# A minibinder against a Nitrososphaerota sirohydrochlorin cobaltochelatase

The binder covers a surface of this sirohydrochlorin cobaltochelatase protein formed by helices near both ends of the chain, a short strand and several neighbouring loops. Hydrophobic side chains lie among charged and polar ones. Every structure and binding effect described here is computed, not measured.

Target sequence: MLFRIAVTDTMKLQKDTEVKFLITKPMSMHKTLVDIVENRIATTLKENNVTWPNKDVDVMIIGHGSKDPNAQMSLNYIVDELKDSYRNVSRCWLEIEQPDIFEGIKKCEKDEPKVLIIVFYFLHEGAHVKTDINNDLIPALKDSSLKDVFITKHIGTDEKIIDLIIERAKEVEDAN

Starting binder, 63 residues: MEEYENFLIIEDKSKSGKPLIILNDTKDFDSLPNYVLTSKKEEDREIKKDTFRRIIKKAEEAQ

Structure prediction before any mutation:
Amino acid sequence: MLFRIAVTDTMKLQKDTEVKFLITKPMSMHKTLVDIVENRIATTLKENNVTWPNKDVDVMIIGHGSKDPNAQMSLNYIVDELKDSYRNVSRCWLEIEQPDIFEGIKKCEKDEPKVLIIVFYFLHEGAHVKTDINNDLIPALKDSSLKDVFITKHIGTDEKIIDLIIERAKEVEDAN
Amino acid sequence: MEEYENFLIIEDKSKSGKPLIILNDTKDFDSLPNYVLTSKKEEDREIKKDTFRRIIKKAEEAQ
């Protein structure tokens, strides 16, 4: 079960332990997340010998999916920050939310890209994520009209993610 | 990093007092606040994990 603790509940729990319990700000809407995604795109373009300028590159970002509107807003922020850098920027979801992978690929087909970069916006690739990729994404790409499609490494392998997490931790430690 | 259900536990080994950083939800990793558990005892990682488990249990009971 996922847990979520409000600040008031955290203060109550603090009285019961000898361990200090601090709460960070969310990482969302941080420029570092946009930079990580841009670096993943640039690396993927270089590794696949793509010579098109960024304004000729289409990007689709894949998130997990969540009922929490804040998660949707966070991914939409990244899409909005990238729109001026690439030809088309879109996003879709593995689960729960629309557009799903199939609908996302259909939209990308309609855009008729010279090249499509798919960004894996995942902190972690567990067995469930790998299953969705192999059963849904890969077959949908093979059935599509898309020709030059390249997929990034997930963002959780970027050390800047850990740096951002530690930065958030240091902010609360320094304030207390 | 260790995965416990839908959260990750990260220990910052670069600091004296070695805090334990807990991501609240790996699927919503960027939109939810995270928890930092600190202790004066440098090699009490299992004690911190047990404290974390108790905090989760109490939070569940408070809902």
């Amino acid at each position: 079960m996922l847990f979520r603790i409000a600040v008031t509940d955290t203060m109550k729990l603090q009285k019961d332990t000898e361990v200090k319990f601090l709460i960070t700000k969310p990482m969302s809407m941080h420029k570092t997340l946009v930079d990580i995604v841009e670096n993943r795109i640039a690396t993927t373009l270089k590794e696949n010998n793509v010579t098109w300028p960024n304004k000729d590159v289409d990007v689709m970002i894949i998130g997990h999916g969540s009922k929490d509107p804040n998660a949707q807003m966070s991914l939409n922020y990244i899409v909005d920050e990238l729109k001026d850098s690439y030809r088309n920027v879109s996003r879709c979801w593995l689960e729960i939310e629309q557009p799903d992978i199939f609908e996302g690929i259909k939209k990308c087909e309609k855009d008729e890209p010279k090249v499509l970069i798919i960004v894996f916006y995942f902190l972690h690739e567990g067995a469930h994520v790998k299953t969705d990729i192999n059963n849904d994404l890969i077959p949908a790409l093979k059935d599509s009209s898309l020709k030059d499609v390249f997929i990034t490494k997930h963002i959780g392998t970027d050390e800047k993610i850990i740096d951002l997490i530690i930065e958030r931790a240091k902010e609360v430690e320094d304030a207390n | 990093m260790e995965e416990y259900e839908n959260f990750l536990i990260i220990e910052d080994k670069s600091k004296s007092g070695k805090p334990l950083i807990i991501l609240n939800d790996t699927k919503d990793f960027d939109s939810l606040p995270n928890y930092v558990l600190t202790s004066k005892k440098e090699e009490d990682r299992e004690i911190k994990k047990d404290t974390f488990r108790r905090i989760i249990k109490k939070a569940e009971e408070a809902q």

The starting design has no reliably modelled position on the target. Each trial makes replacements in the parent sequence, the best design up to that point, and is compared with it.

## 1. D30P

D30P, in a binder loop, lowers predicted affinity. Proline removes a charge and stiffens the backbone, but neither version docks convincingly, so no contact explains the result. The starting design remains the parent sequence.

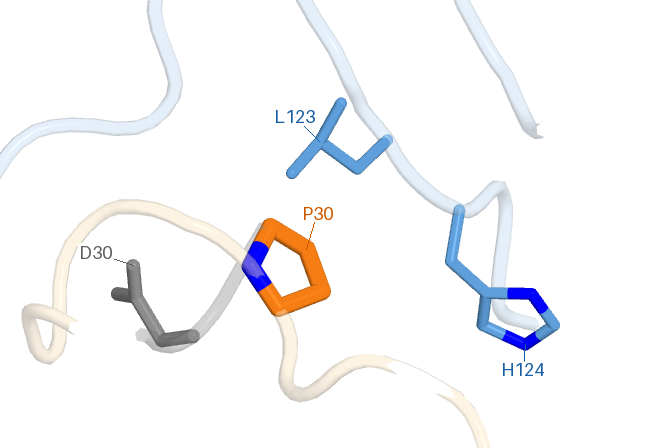
D30P near target Leu123 and His124, with the old binder overlaid on the new pose; the old side chain is gray, the new one orange and the target's residues blue. Only one of the repeated predictions is pictured each time, with dashes for its possible hydrogen bonds; only those that persist from model to model count as bonds in the text.

## 2. E5I+N6W+L8M

Predicted affinity is lower with E5I+N6W+L8M. Two polar residues in the binder's opening loop become hydrophobic, and its first strand gains a methionine. Placement stays uncertain, leaving the cause unknown.

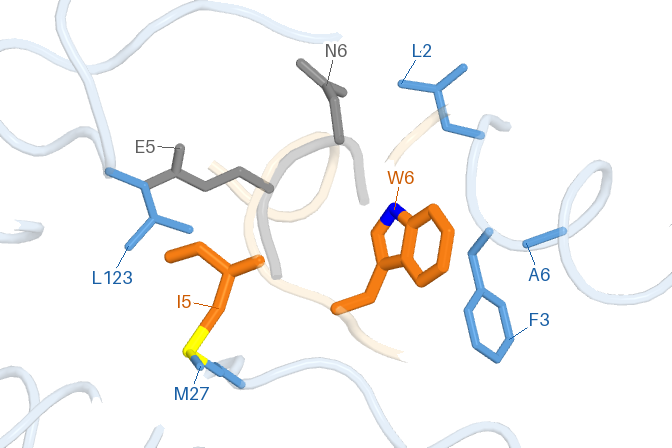
E5I and N6W near target Leu2, Phe3 and Met27, with the old binder superimposed.

## 3. E5L+N6A+V36T

E5L+N6A+V36T gives lower predicted affinity. The same loop positions lose their polar groups and the third strand gains a hydroxyl, but there is no dependable complex in which to judge them.

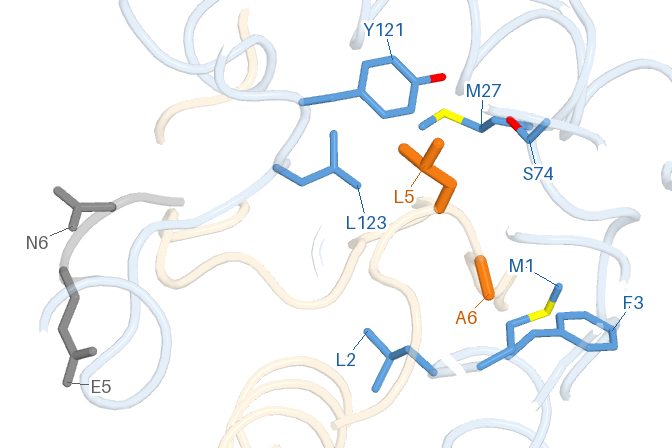
E5L and N6A near target Leu2, Phe3 and Tyr121, with the old binder superimposed.

## 4. E5N

With E5N alone, predicted affinity is lower. This neutralises the loop residue while keeping it polar, and the binder still finds no clear seat.

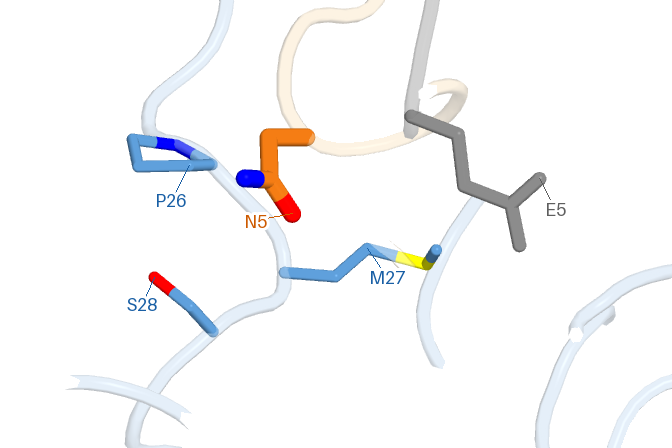
E5N near target Pro26, Met27 and Ser28, with the old binder superimposed.

## 5. N24Q+D28S+Y35E

N24Q+D28S+Y35E lowers predicted affinity. The replacements lengthen an amide in the second strand, remove a loop charge and trade a third-strand ring for an acid. With docking unresolved, none can be singled out.

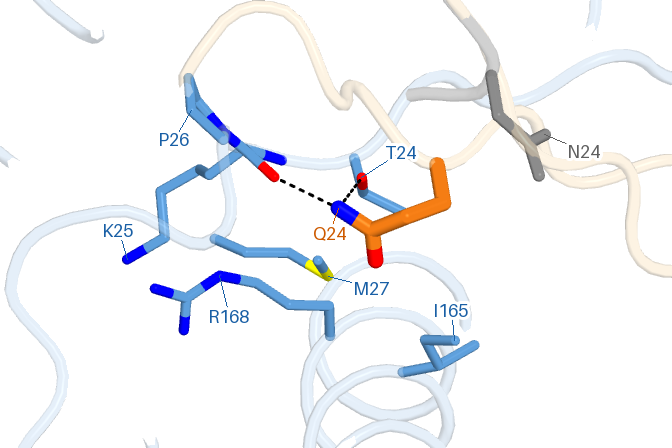
N24Q near target Thr24, Met27 and Ile165, with the old binder superimposed.

## 6. D25M

D25M, in the second strand, leaves predicted affinity about the same. The binder does now take a defined position, with Met25 against target Leu123, His124 and Thr157 and a backbone hydrogen bond to His124. Methionine suits a leucine neighbour, but the contacts bring no clear gain and the replacement is not kept.

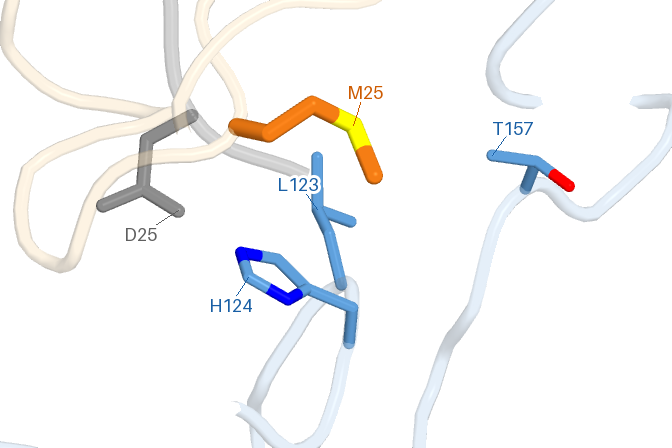
D25M near target Leu123, His124 and Thr157, with the old binder superimposed.

## 7. E3G

Predicted affinity is lower for E3G. Glycine removes an acid and loosens the opening loop, but both models are too uncertain to show why that matters.

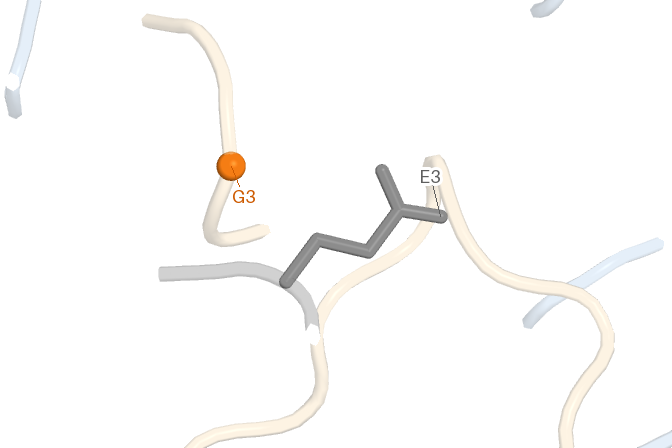
E3G, with the old binder superimposed and no target residue close enough to draw.

## 8. L20R

L20R, in the second strand, raises predicted affinity. The binder now docks in a defined way, with Arg20 lying against Lys170 and Glu173 of the target's C-terminal helix and forming a salt bridge to Glu173. Arginine can pack with its long stem while pairing its charged tip, which leucine cannot do, and this probably helps fix the orientation. The variant becomes the parent sequence.

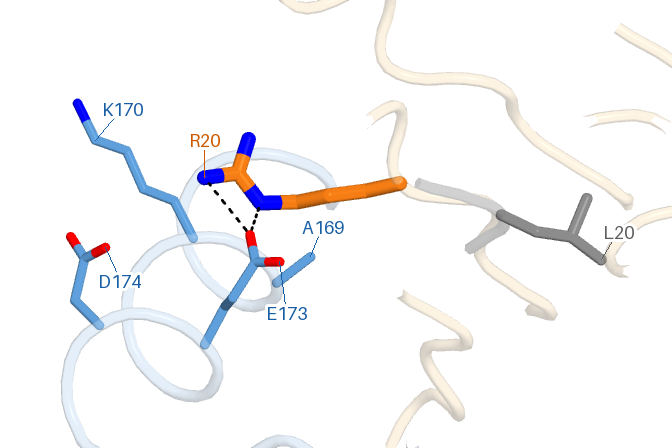
L20R beside target Ala169, Lys170, Glu173 and Asp174.

## 9. F7I+D30T+T38M

F7I+D30T+T38M makes predicted affinity much lower, and the defined placement is lost. In the parent sequence, first-strand Phe7 touches target Phe3, while loop residue Asp30 hydrogen-bonds to target Ser74 and Tyr121 and pairs its backbone with Met27 and Ser28. Third-strand Thr38 pairs with the backbone of target Lys20 and hydrogen-bonds to Glu173, a role methionine's side chain would fill poorly. Any of the three replacements could be responsible.

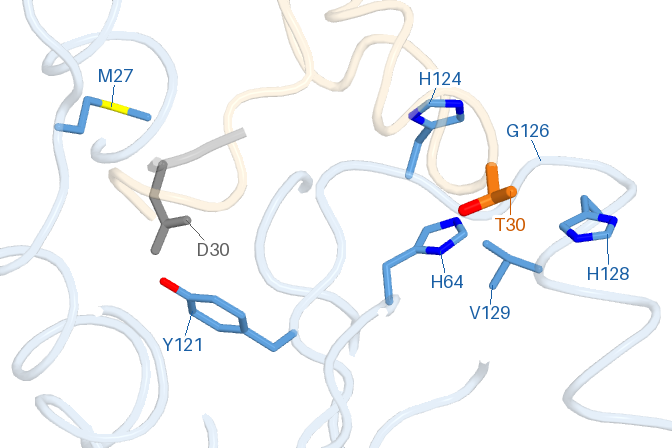
D30T near target Met27, His64 and Tyr121, with the variant laid onto the earlier pose.

## 10. N24I+T26Y+N34A

Predicted affinity is higher with N24I+T26Y+N34A, which becomes the parent sequence. Second-strand position 24 still meets target Ile165, now with a hydrophobic side chain that matches it. In the following loop, Tyr26 offers target Leu123 and His124 a broader face than threonine did. Ala34, also in a loop, gives up packing on target Thr24 but keeps the backbone hydrogen bonds to it.

Elsewhere, binder Phe7 moves from target Phe3 to Leu2, Tyr35 also reaches Leu2, and Phe29 meets target Met27. Binder Tyr4 and Glu5 lose backbone hydrogen bonds to His124. Better hydrophobic matching is a plausible cause, though the replacements cannot be credited separately.

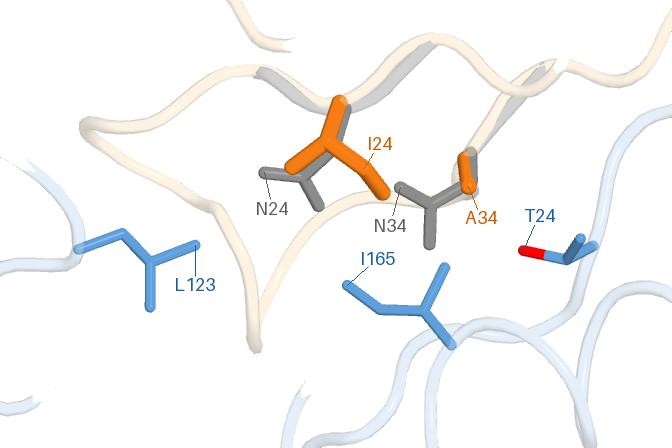
N34A and N24I beside target Thr24, Leu123 and Ile165.

## 11. S16D+D30P+K48I

S16D+D30P+K48I raises predicted affinity and is carried forward. Loop position 16 has no consistent target contact in either form. Pro30 gives up the aspartate's hydrogen bonds and instead nestles against target Ala71, Ser74 and Tyr121. In the binder's helix, Ile48 meets target Val19 as lysine did, with chemistry better suited to valine.

Binder Ile10 also gains target Ile162 and Ile166, and binder Lys18 forms a salt bridge with Glu173, while a few contacts elsewhere lapse. D30P alone was unfavorable in trial 1, so either its effect depends on the surrounding sequence or its companions supply the gain.

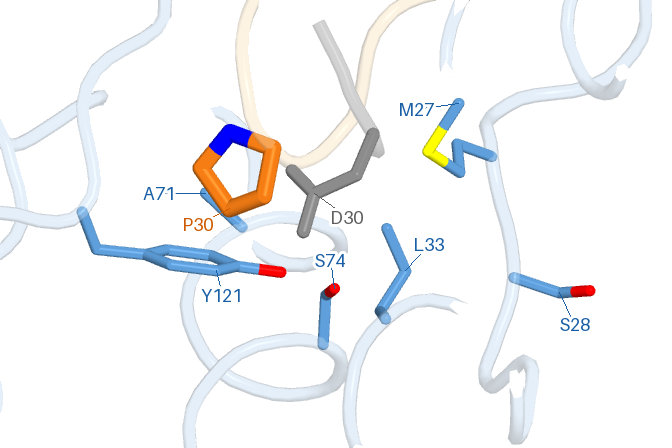
D30P beside target Met27, Ala71, Ser74 and Tyr121.

## 12. M1Y

M1Y, at the binder's N-terminus, lowers predicted affinity. Tyrosine keeps methionine's contact with target Ile162 and adds packing and a hydrogen bond at Thr157, while binder Ser31 stops packing against target Asp68. The local contacts do not explain the decline, and Met1 stays.

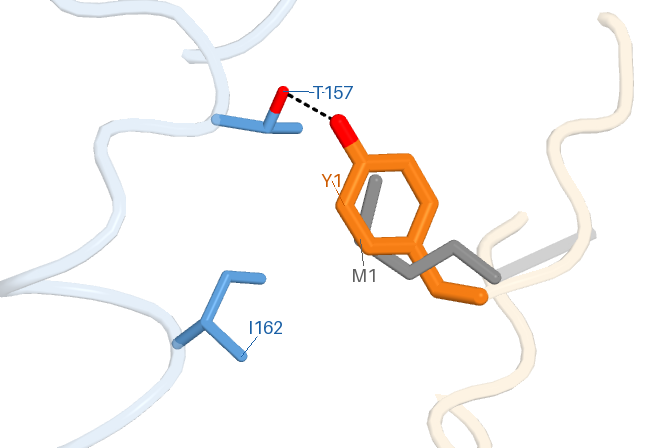
M1Y beside target Thr157 and Ile162.

## 13. R54E

Predicted affinity is essentially unchanged by R54E, in the binder's helix. Arginine's salt bridge to target Asp9 disappears and glutamate only grazes that residue, while binder Tyr35 gains target Ala6. The bridge seems dispensable, perhaps because binder Lys58 also pairs with Asp9. The parent sequence keeps Arg54.

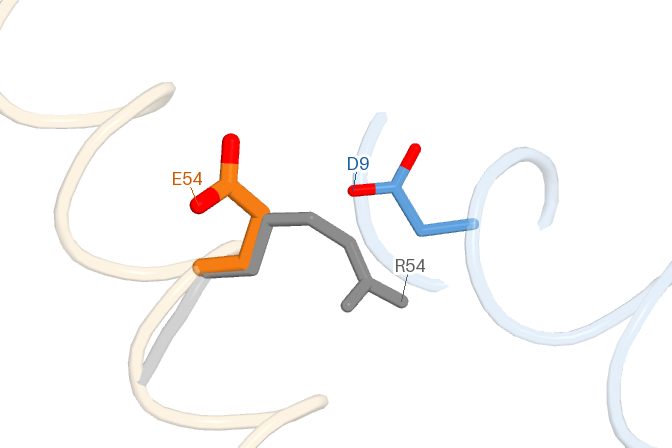
R54E beside target Asp9.

## 14. E3R+L37I+I55Q

E3R+L37I+I55Q gives much lower predicted affinity. Loop position 3 is marginal to the interface either way. Third-strand Leu37 spans target Thr10, Val19 and Phe21, whereas isoleucine, branching closer to the backbone, reaches only Phe21. In the helix, Ile55 covers target Ile5, Ala6 and Asp9, but polar glutamine retains only Ala6.

Binder Ile10 also loses target Ile165 and Ile166. Thinner packing on both target helices probably outweighs the new contacts that appear at target Phe3 and Leu33.

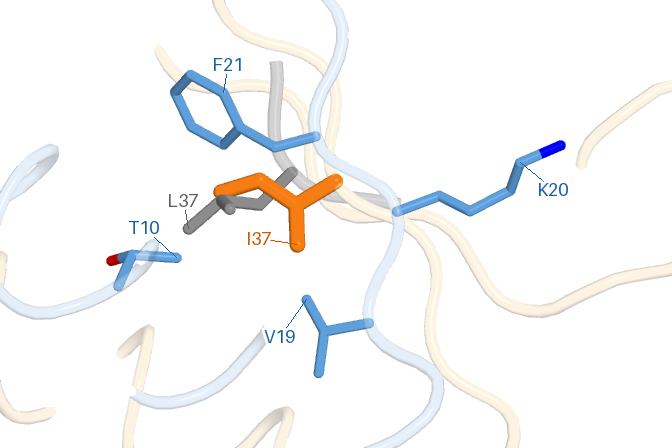
L37I beside target Thr10, Val19, Lys20 and Phe21.

## 15. R20V+L32K+K58A

With R20V+L32K+K58A, predicted affinity is lower. Valine in the second strand escapes arginine's like-charge neighbour, target Lys170, but forfeits the Glu173 salt bridge and only brushes that helix. Loop residue 32 leaves hydrophobic target Met27 and Ile165 for Asp68. Ala58, in the binder's helix, keeps target Ile5 but loses the salt bridge to Asp9. The loss at position 20 fits trial 8, although all three may contribute.

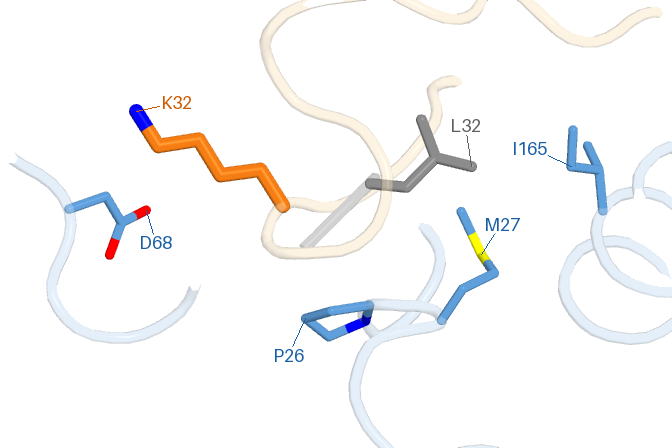
L32K beside target Pro26, Met27, Asp68 and Ile165.

## 16. P30Q+L32F+Y35R

Predicted affinity is far lower for P30Q+L32F+Y35R, and the binder shifts on the target. Gln30 hydrogen-bonds to the backbone of target Tyr121 but loses Ala71 and Ser74. In the same loop, Phe32 abandons target Met27 and Ile165, suggesting that hydrophobicity alone is not enough there. Third-strand Tyr35 covers target Leu2, Phe3, Phe21 and Ile23, a nonpolar patch ill suited to arginine, which keeps only Phe21. Binder Lys18 also loses its salt bridge, and the shift makes individual effects hard to separate.

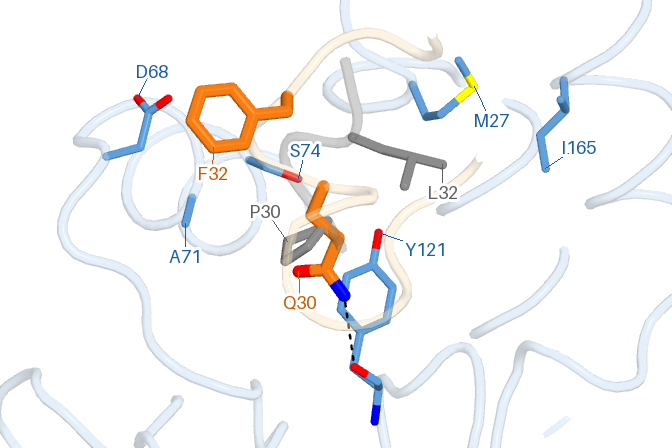
P30Q and L32F near target Met27, Asp68, Tyr121 and Ile165.

## 17. Y26L+P33E+T38D

Y26L+P33E+T38D leaves predicted affinity much lower, with no trustworthy placement. It removes the loop ring lying on target Leu123 and His124, and a loop proline that only skims the target. It also puts an acid where third-strand Thr38 hydrogen-bonds to target Glu173, so repulsion is a reasonable suspect. Both this trial and trial 9 replace Thr38 and lose the docking, but neither isolates it.

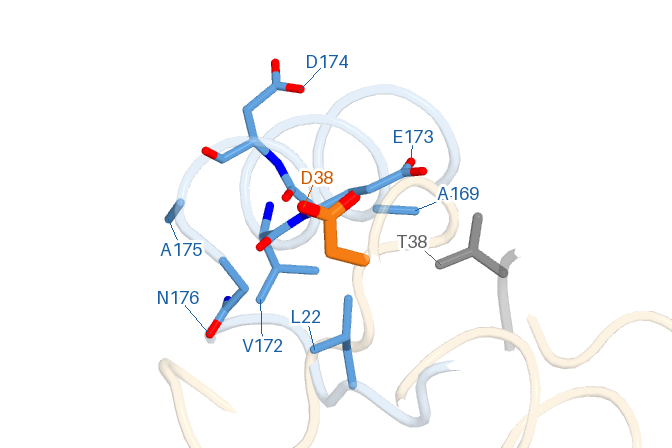
T38D near target Leu22, Val172 and Glu173, with the variant laid onto the earlier pose.

## 18. Y26I+Y35F+I47Y

Y26I+Y35F+I47Y lowers predicted affinity. Ile26 keeps the loop's contacts with target Leu123 and His124. Phe35, lacking the hydroxyl, retains target Phe3, Phe21 and Ile23 but loses Leu2. In the helix, Tyr47 adds target Thr17 to the existing Leu13 contact. Binder Pro30 gains backbone hydrogen bonds while neighbouring Ser31 loses one, and these mixed changes point to no single cause.

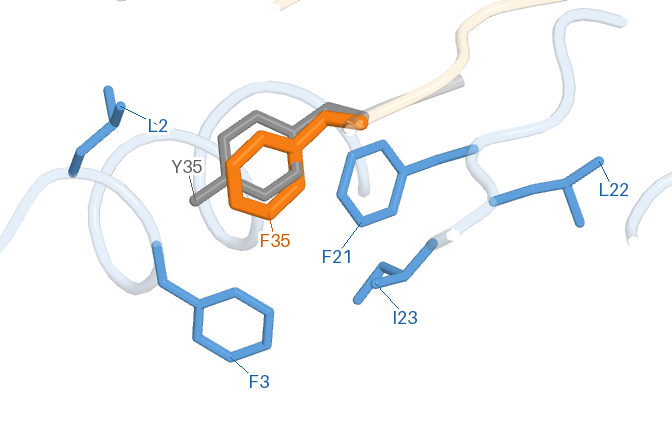
Y35F beside target Leu2, Phe3, Phe21 and Ile23.

## 19. L37F

Predicted affinity is much lower with the single third-strand replacement L37F. Phenylalanine keeps target Thr10, Val19 and Phe21 and even adds Leu13. However, binder Lys18 loses its Glu173 salt bridge, Tyr35 loses target Phe3, and Ser31 loses packing on target Asp68, while the binder's helix gains contacts at Asp9 and Leu2. The larger ring probably nudges the binder out of its seat. Together with trial 14, this suggests a space that fits leucine's shape closely.

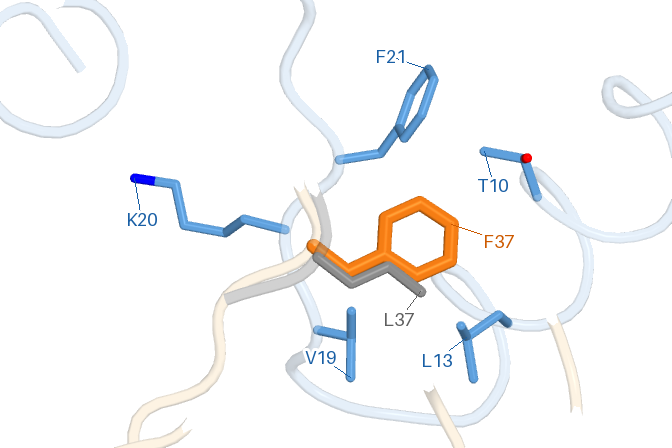
L37F beside target Thr10, Leu13, Val19 and Phe21.

## The final design

The best design comes from trial 11 and carries S16D+L20R+N24I+T26Y+D30P+N34A+K48I. Its predicted affinity is much higher than that of the start, and its interface is modelled with confidence.

Final sequence: MEEYENFLIIEDKSKDGKPRIILIDYKDFPSLPAYVLTSKKEEDREIIKDTFRRIIKKAEEAQ

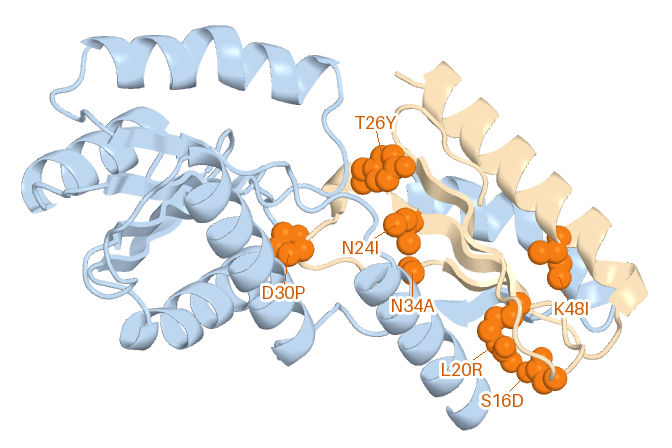
The whole final complex, with the target pale blue, the binder pale orange and side chains that differ from the start as orange spheres.

## What this target wants from a binder

The predictions favor a binder that pairs its backbone with the target's strand and packs on both sides of it. Binder Ala34, Val36 and Thr38 hydrogen-bond to the backbones of target Thr24, Leu22 and Lys20.

On one side, the target's C-terminal helix takes aliphatic side chains from binder positions 10, 22, 24 and 32 around Ile165. Its Glu173 favors positive charges and hydrogen-bond donors, supplied by binder Arg20, Lys18 and Thr38. Arg20 has the clearest support as an individual gain.

On the other side, the models favor leucine at binder position 37 and tyrosine at 35 around target Phe21. Isoleucines at 47, 48 and 55 cover target Leu13, Val19 and Ile5, respectively. At the target's loops, binder Tyr26 lies on Leu123 and His124 and Pro30 on Tyr121, though their support comes from combined replacements.

The predictions argue most directly against a bulky ring at binder position 37. With less certainty, they disfavor an acid facing Glu173 and polar or charged side chains at binder positions 32, 35 and 55. The salt bridge from binder Arg54 appears optional, and extra local contacts do not by themselves raise predicted affinity.